Side-chain changes in an antibody Fv against a MarR family regulator

The target is a DNA-binding MarR family transcriptional regulator from Actinomycetes.

Target sequence: MSHPRHELDQVVHSPVRFSIMAALSPLDRAEFRMLRDTVEVSDSALSQHLTTLEQADYIIVTKAQKGRRTTTWVSLTPTGREAFRHHLQTLNRIAQQPAAGDAE

Starting binder, with the heavy chain (HC) and light chain (LC) each numbered sequentially: VH: QVQLVQSGAEVKKPGASVKVSCKGSGYIFLFSAIHWVRQAPGQRLEWIGEIIAIVGLKKYNQKFKGRVTLTVDISASTAYMELSSLRSEDTAVYYCARRDLYDPYFTNIWGQGTLVTVSS VL: DVVMTQSPLSLPVTPGEPASISCRSSQSLLFSDGKNWLNWYLQKPGQSPQLLIYGASNRASGVPDRFSGSGSGTDFTLKISRVEAEDVGVYYCMQALQWPLTFGQGTKVEIK

Predicted starting complex, target first:
């Protein structure tokens, strides 16, 4: 029987990407600027993390015109929501592991 | 068996601050998001903000920007909302509500509410 | 902000009869995953709000089947098939499309 840590999703198990997915979890969508400010990273850092999440099919990035500006919206996909939920379950299982000495 | 218990009613003067506590039981607090919502007399419910315990991530309604601070004490399973520079229009019942990060589509457990009265 | 508008604001009812509450949003709450990001809450007199319906049409655990939600996009309805005395209170819709989360004005249901 393998240790639960081997089931951790490395795409989700980044401090920044975990925070991005947690911020999106209660919402249908979030504007890029609002998400950036919420997770406290630079534009370029957020862009790089969003690319990683998009390549994993965990988010959808949608661009729309807002007056003269293009607004970027970010949403979790159903696959991303399930991946986040599973990651939380795995963290909980790790936290509940019995002490090694009790096996006797 | 899951419940949220809030601190008691407060009476404050304009310009003061108030800190409302919200203690949880019967769940894993680390995987919780705590929402704060208020209701002034005769008014609709108004969302103040959210804090996600595991990462300390906060989001505020911009209406309260600069006056509200949300915090958690994970070891005590307690969330706090502090509202500063109080005005008479801040008189309201303040609720905390838990959202389970495992099922993020709804807020399903509410505290009993804390009346904050601001009067001169 | 997404504006939520309820009607009627006051709804006197006779026990045993149906009731219907309308909620309209200023933006579509329907996403490409087919979900509508709309919840209904009931606040009974002297109590905190309680969740009735999530995702426009899903009853929360323990909610009687006389409560039903329907609608999509910008127009939503909560129905009570046979109002009981315990159903009195203020009903709110809430959107979770985007920040900030916003509520309707509330609909006060009371016995005639």
């Amino acid at each position: 029987m393998s240790h639960p840590r081997h089931e951790l999703d490395q795409v989700v198990h980044s401090p920044v990407r975990f925070s991005i997915m947690a911020a999106l979890s209660p919402l249908d969508r979030a504007e890029f600027r609002m998400l950036r400010d919420t997770v406290e990273v630079s534009d370029s850092a957020l862009s790089q993390h969003l690319t990683t999440l998009e390549q994993a099919d965990y988010i959808i990035v949608t661009k729309a015109q807002k007056g003269r500006r293009t607004t970027t919206w970010v949403s979790l996909t159903p696959t991303g929501r399930e991946a986040f939920r599973h990651h939380l379950q795995t963290l909980n299982r790790i936290a509940q592991q019995p002490a090694a000495g009790d096996a006797e | 068996q899951v419940q949220l218990v809030q601190s008691g009613a407060e009476v404050k003067k304009p310009g003061a601050s108030v800190k409302v506590s919200c203690k949880g039981s019967g769940y894993i607090f680390l995987f919780s998001a705590i929402h704060w919502v208020r209701q002034a007399p005769g008014q609709r419910l108004e969302w103040i903000g959210e804090i996600i315990a595991i990462v300390g991530l906060k989001k505020y309604n911009q209406k309260f920007k600069g006056r509200v601070t949300l915090t958690v004490d994970i070891s005590a399973s307690t969330a706090y909302m502090e509202l500063s520079s109080l005005r008479s229009e801040d008189t309201a019942v303040y609720y905390c509500a838990r959202r389970d990060l495992y099922d993020p589509y709804f807020t399903n457990i509410w505290g009993q509410g804390t009346l904050v009265t601001v009067s001169s | 902000d997404v504006v939520m508008t309820q009607s009627p604001l006051s709804l006197p009812v006779t026990p045993g009869e149906p009731a219907s509450i309308s909620c309209r949003s200023s933006q579509s709450l329907l996403f490409s995953d087919g979900k509508n990001w709309l919840n209904w809450y009931l606040q009974k007199p002297g109590q905190s709000p309680q969740l009735l319906i999530y995702g426009a049409s899903n009853r929360a655990s323990g909610v009687p089947d006389r409560f039903s939600g329907s609608g999509s996009g910008t127009d939503f309805t909560l129905k009570i098939s046979r109002v009981e005395a315990e159903d009195v209170g203020v009903y709110y819709c809430m959107q979770a499309l985007q920040w900030p989360l916003t509520f309707g004005q509330g609909t006060k249901v009371e016995i005639k």

All structures and outcomes here are computed predictions, and none has been measured.

Trial 1 changes LC Q to M at position 27 and LC Q to H at position 98. Both glutamines hydrogen-bond to target R29, and LC Q98 also rests against target W73. Does predicted binding go up, go down or stay flat?

Result: Down, sharply. The variant has no reliable modelled pose. Losing two polar partners for the arginine is a plausible cause, but the effects of the two changes cannot be separated.

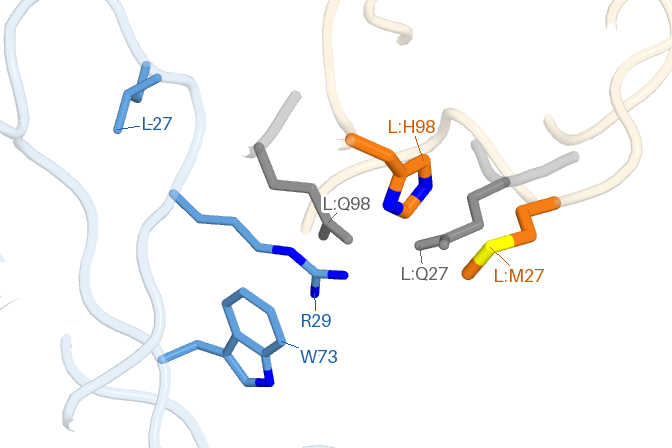
LC Q to M at position 27 and Q to H at position 98, with old side chains gray, new ones orange, and target L27, R29 and W73 blue. Dashes in these pictures mark polar contacts in a single prediction; the description keeps to bonds found in a majority of the models.

Trial 2 changes HC R to P at position 99. The arginine hydrogen-bonds to target S25 and lies against target P26. What does this do to predicted affinity?

Result: Lowers it greatly. No dependable picture of the complex emerges. Proline cannot donate the hydrogen bond and restricts the backbone, so it may also distort CDR-H3.

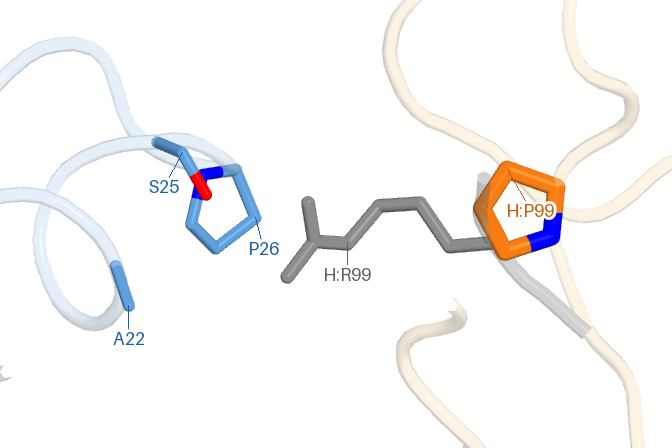
HC R to P at position 99, laid onto the earlier design's pose, with target A22, S25 and P26.

Trial 3 changes LC W to L at position 99. The tryptophan covers target A23, L27, A30, M34 and T38. Is the binder improved?

Result: It appears not; predicted binding is far worse, and the starting design remains the incumbent. The variant's pose is uncertain, but leucine is probably too small to replace a broad ring on this mostly nonpolar patch.

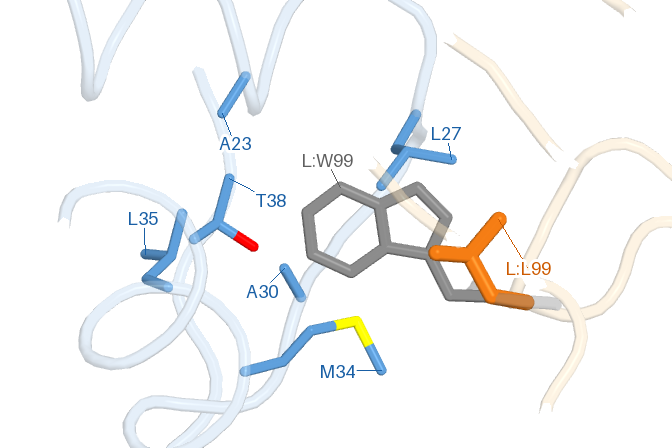
LC W to L at position 99, with target A23, L27, A30, M34, L35 and T38.

Trial 4 changes LC A to Q at position 96, in CDR-L3. The alanine shares a backbone-to-backbone hydrogen bond with target D28. Would the binder be expected to bind worse or better?

Result: Far better, and this variant becomes the incumbent. The glutamine keeps that bond and adds one to the backbone of target P26, while LC W99 gains contact with target L35. The likely advantage is an amide that reaches a polar group alanine cannot engage.

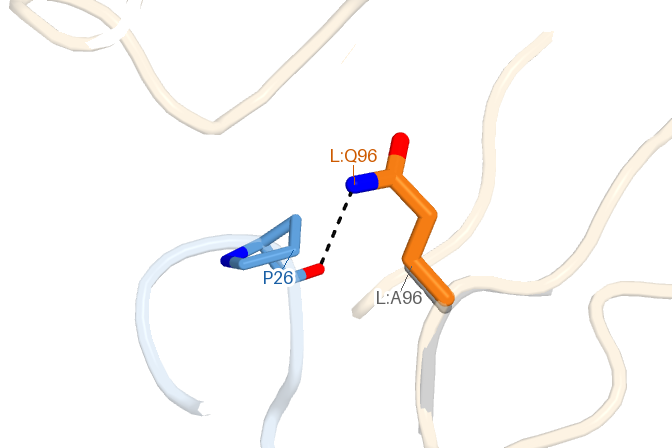
LC A to Q at position 96, with target P26.

Trial 5 changes LC L to V at position 97. The leucine sits against target D28 and R29, and its backbone hydrogen-bonds to theirs. Is modelled binding weaker or stronger?

Result: Neither, so the incumbent stays. Valine makes the same contacts, although LC W37 loses a hydrogen bond to target D28 and LC W99 leaves target L35. The swap is probably tolerated because either residue can supply the backbone bonds.

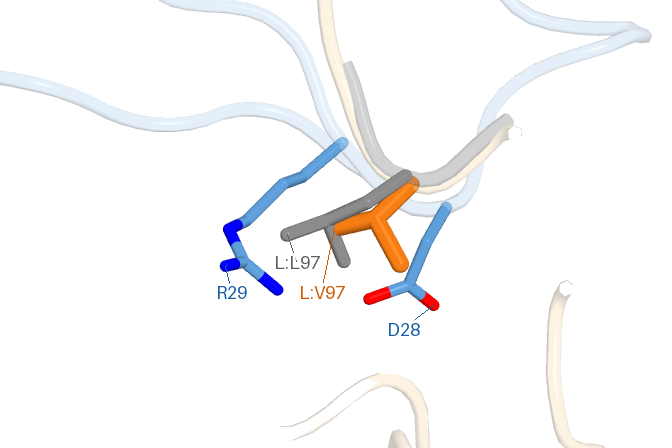
LC L to V at position 97, with target D28 and R29.

Trial 6 again changes LC W to L at position 99, now with LC Q96 present. The ring touches target A23, L27, A30, M34, L35 and T38. Is this variant predicted to bind worse?

Result: Yes, worse. Leucine reaches only target L27 and M34. HC K59 gains a hydrogen bond to the backbone of target A23, while LC W37 loses its bond to target D28. The drop is smaller than in trial 3, perhaps because LC Q96 helps hold the loop in place.

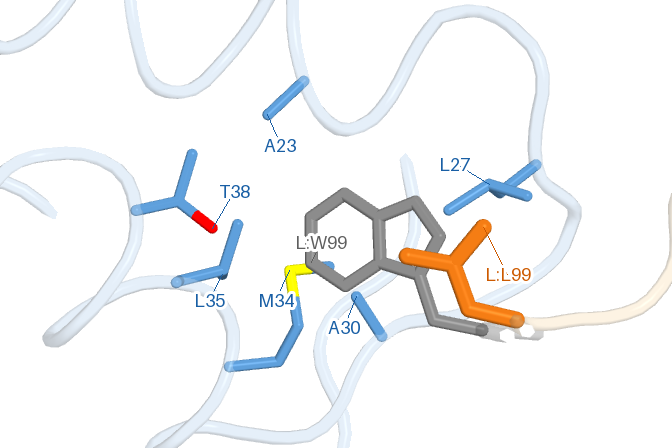
LC W to L at position 99, beside target A23, L27, A30, M34, L35 and T38.

Trial 7 changes HC L to I at position 101 and LC W to V at position 37. The leucine touches target L88. The tryptophan lies against target L27, D28 and R81 and hydrogen-bonds to that aspartate. Is predicted binding up, down or flat?

Result: Down, by a wide margin, with no trustworthy pose. Valine has neither the surface nor the hydrogen-bond donor of the ring, which could explain the loss, but the branched isoleucine may also disturb CDR-H3. Neither change is tested alone.

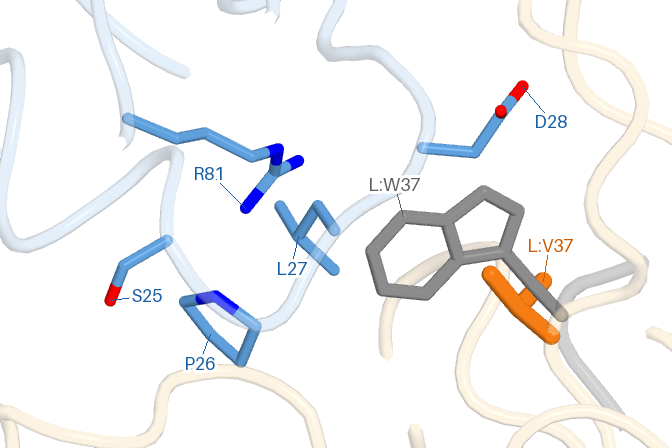
LC W to V at position 37, with target S25, P26, L27, D28 and R81.

Trial 8 changes HC G to N at position 56 and LC L to V at position 97. The glycine, in CDR-H2, has no consistent contact with the target. The leucine touches target D28 and R29 and shares backbone bonds with both. What happens to predicted affinity?

Result: It rises, and both changes enter the incumbent. Valine keeps the leucine's contacts, and the asparagine finds no lasting partner on the target. LC Q96 settles against target P26 but loses its backbone bond to target D28, and LC Q27 loses its bond to target R29. Since valine alone is neutral in trial 5, the gain seems to depend on the asparagine, alone or with valine. The contacts do not explain why.

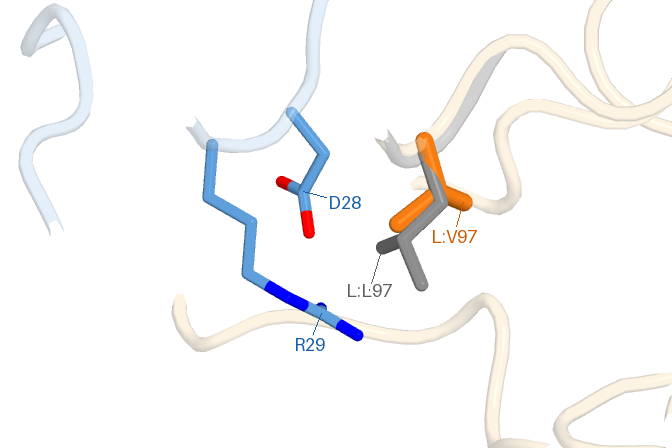
LC L to V at position 97, beside target D28 and R29.

Trial 9 changes LC F to G at position 31, in CDR-L1. The phenylalanine presses against target D28. Does this improve the binder?

Result: It appears so; predicted binding is better, and the change is carried forward. Glycine only grazes target D28. HC Y102 gains contact with target R85, and LC Q96 stops packing against target P26. A bulky nonpolar ring may be a poor neighbour for the charged aspartate, or glycine may let the loop relax.

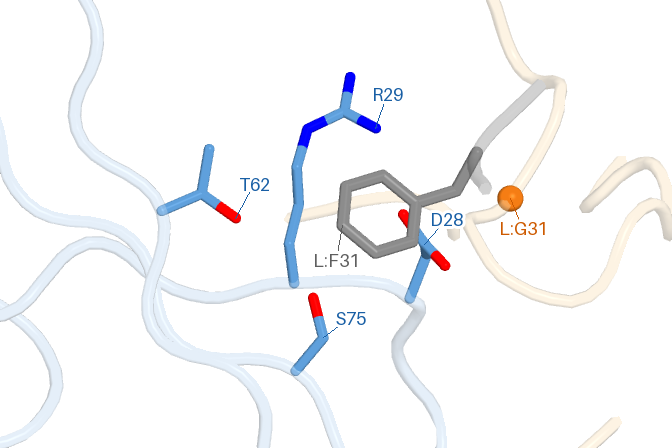
LC F to G at position 31, with target D28, R29, T62 and S75.

Trial 10 changes HC I to V at position 28, in CDR-H1. The isoleucine just brushes target N92. Would modelled binding be worse or better?

Result: Neither better nor worse, and the change is not kept. The shorter valine makes no regular contact, but there seems to be little to lose at this edge of the site.

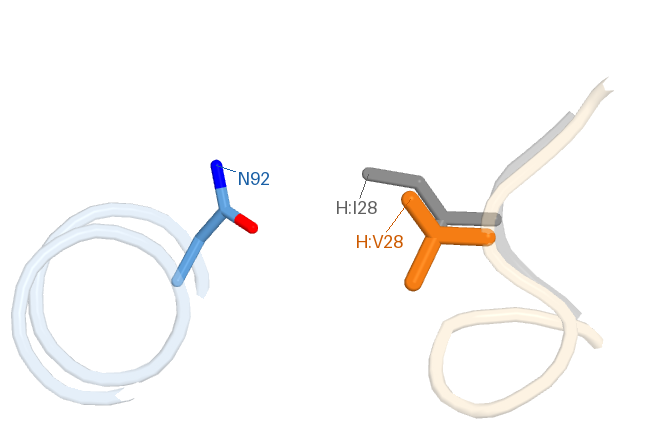
HC I to V at position 28, with target N92.

Trial 11 changes HC K to S at position 58. The lysine has only a glancing contact with target T38. Is the variant expected to bind more weakly or more strongly?

Result: Neither, and the incumbent stands. Serine is just as marginal, while neighbouring HC L57 trades contact with target A23 for target V39. The lysine's length and charge appear to matter little.

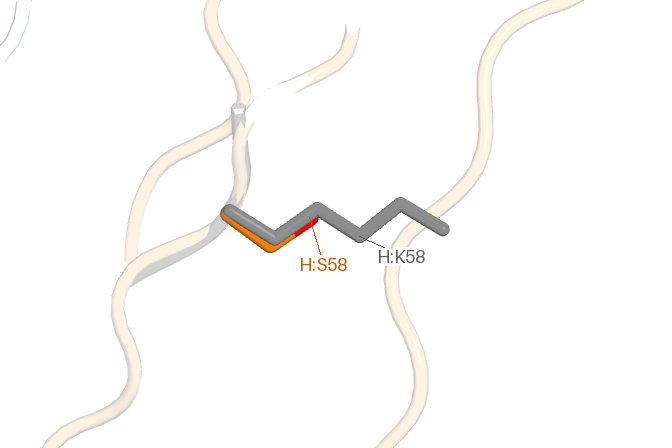
HC K to S at position 58, with no target residue near enough to be drawn.

Trial 12 changes HC Y to E at position 102 and LC Q to M at position 96. The tyrosine lies along target R85, L88 and Q89, hydrogen-bonding to the first two. The glutamine bonds to the backbone of target P26. Is the variant predicted to bind worse?

Result: No, about equally, so neither change is kept. Glutamate retains the bond from its backbone to target R85 and the contact with target L88. Methionine rests against target P26, and LC V97 loses its packing with target R29. Nonpolar contact may stand in for the glutamine's bond, though the two changes could also offset each other.

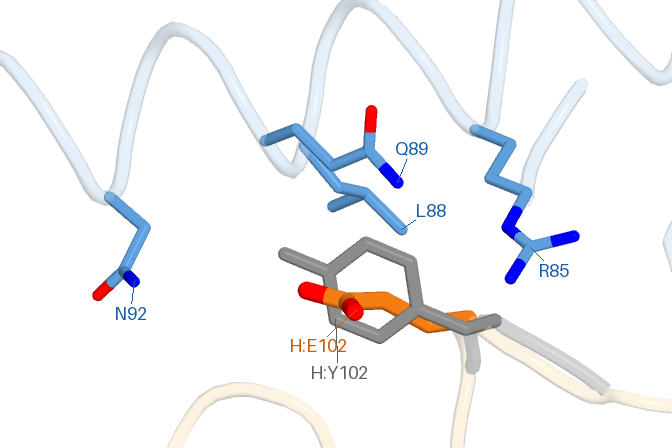
HC Y to E at position 102, with target R85, L88, Q89 and N92.

Trial 13 changes HC I to T at position 52. The isoleucine sits against A22 on a target helix. Is the binder improved?

Result: It appears not; predicted binding is about the same, and the incumbent stays. The smaller, more polar threonine hardly reaches target A22, but HC L57 picks up target A22 and V39, which may compensate.

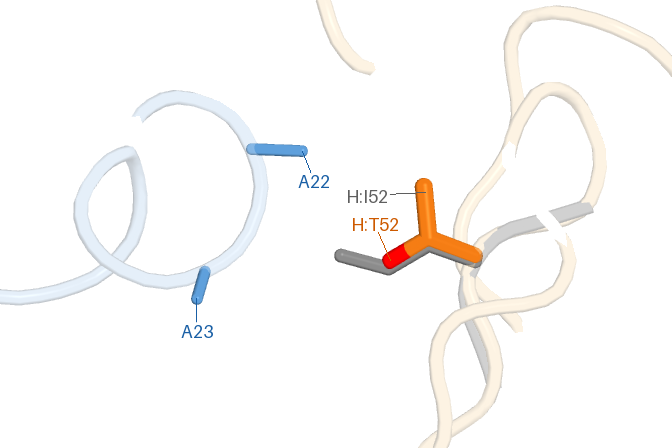
HC I to T at position 52, with target A22 and A23.

Trial 14 changes LC Q to E at position 96 and LC W to L at position 99. The glutamine bonds to the backbone of target P26, and the tryptophan spans target A23, L27, A30, M34, L35 and T38. Would predicted binding be worse or better?

Result: Far worse. Glutamate only skims target P26, L27 and D28. Leucine again reaches just target L27 and M34, and HC K59 again bonds to the backbone of target A23. Trials 3 and 6 show that the leucine is costly by itself. Glutamate may add to the cost, since it lacks the amide donor and brings negative charge near target D28, but its share is not isolated.

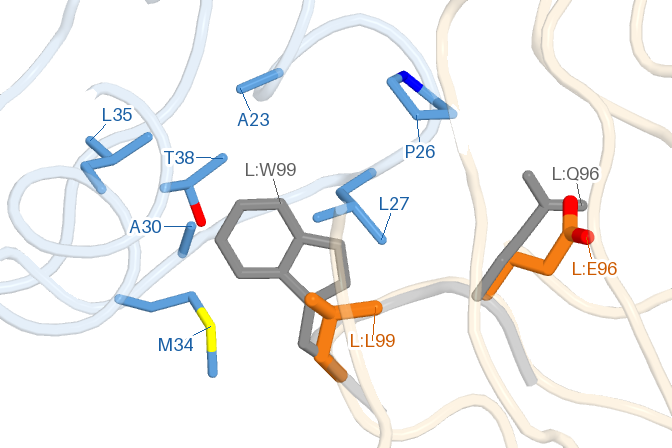
LC Q to E at position 96 and W to L at position 99, with target A23, P26, L27, A30, M34, L35 and T38.

Trial 15 changes LC S to D at position 28. The serine makes faint contact with target R29. Is computed binding weaker or stronger?

Result: Neither, and the change is not kept. The aspartate hydrogen-bonds to target R29 through its backbone. Its acidic side chain forms no evident salt bridge, which may be why the added charge brings no benefit.

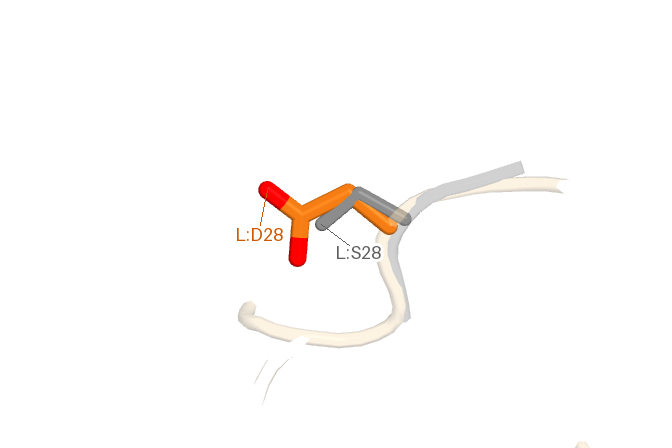
Close-up of LC S to D at position 28, with no target residue drawn.

The best design overall is the incumbent from trial 9, predicted to bind far better than the start. It carries HC G to N at position 56, LC F to G at position 31, LC A to Q at position 96 and LC L to V at position 97.

Final sequence: VH: QVQLVQSGAEVKKPGASVKVSCKGSGYIFLFSAIHWVRQAPGQRLEWIGEIIAIVNLKKYNQKFKGRVTLTVDISASTAYMELSSLRSEDTAVYYCARRDLYDPYFTNIWGQGTLVTVSS VL: DVVMTQSPLSLPVTPGEPASISCRSSQSLLGSDGKNWLNWYLQKPGQSPQLLIYGASNRASGVPDRFSGSGSGTDFTLKISRVEAEDVGVYYCMQQVQWPLTFGQGTKVEIK

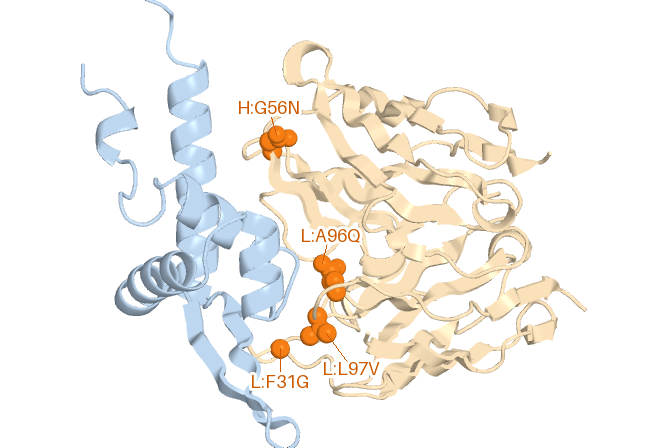
The whole final complex, with the target pale blue, the binder pale orange and the side chains that differ from the start as orange spheres.

The predictions favor a binder that grips the target loop from P26 to A30 and covers the helices beside it. The clearest requirement is a large aromatic side chain, LC W99, on the patch around target L27 and M34. LC position 96 does best with a long neutral side chain that reaches target P26, such as glutamine, while LC position 97 supplies backbone bonds with either leucine or valine. Arginine is favored at HC position 99, next to target S25, although only proline is compared with it. LC W37 and the LC glutamines at positions 27 and 98 also seem worth keeping, on the evidence of paired changes. Glycine is preferred to phenylalanine at LC position 31, and asparagine at HC position 56 helps when LC V97 is present.

Nonpolar contacts that no trial tests complete the modelled interface: HC F31 meets target L88, L91 and N92, and HC I54 and V55 meet target F18. HC positions 28, 52 and 58 and LC position 28 accept the changes tried without gain. The predictions argue against shrinking LC W99 or placing proline at HC position 99 and, less certainly, against shrinking LC W37, removing both glutamines near target R29 or putting an acid at LC position 96.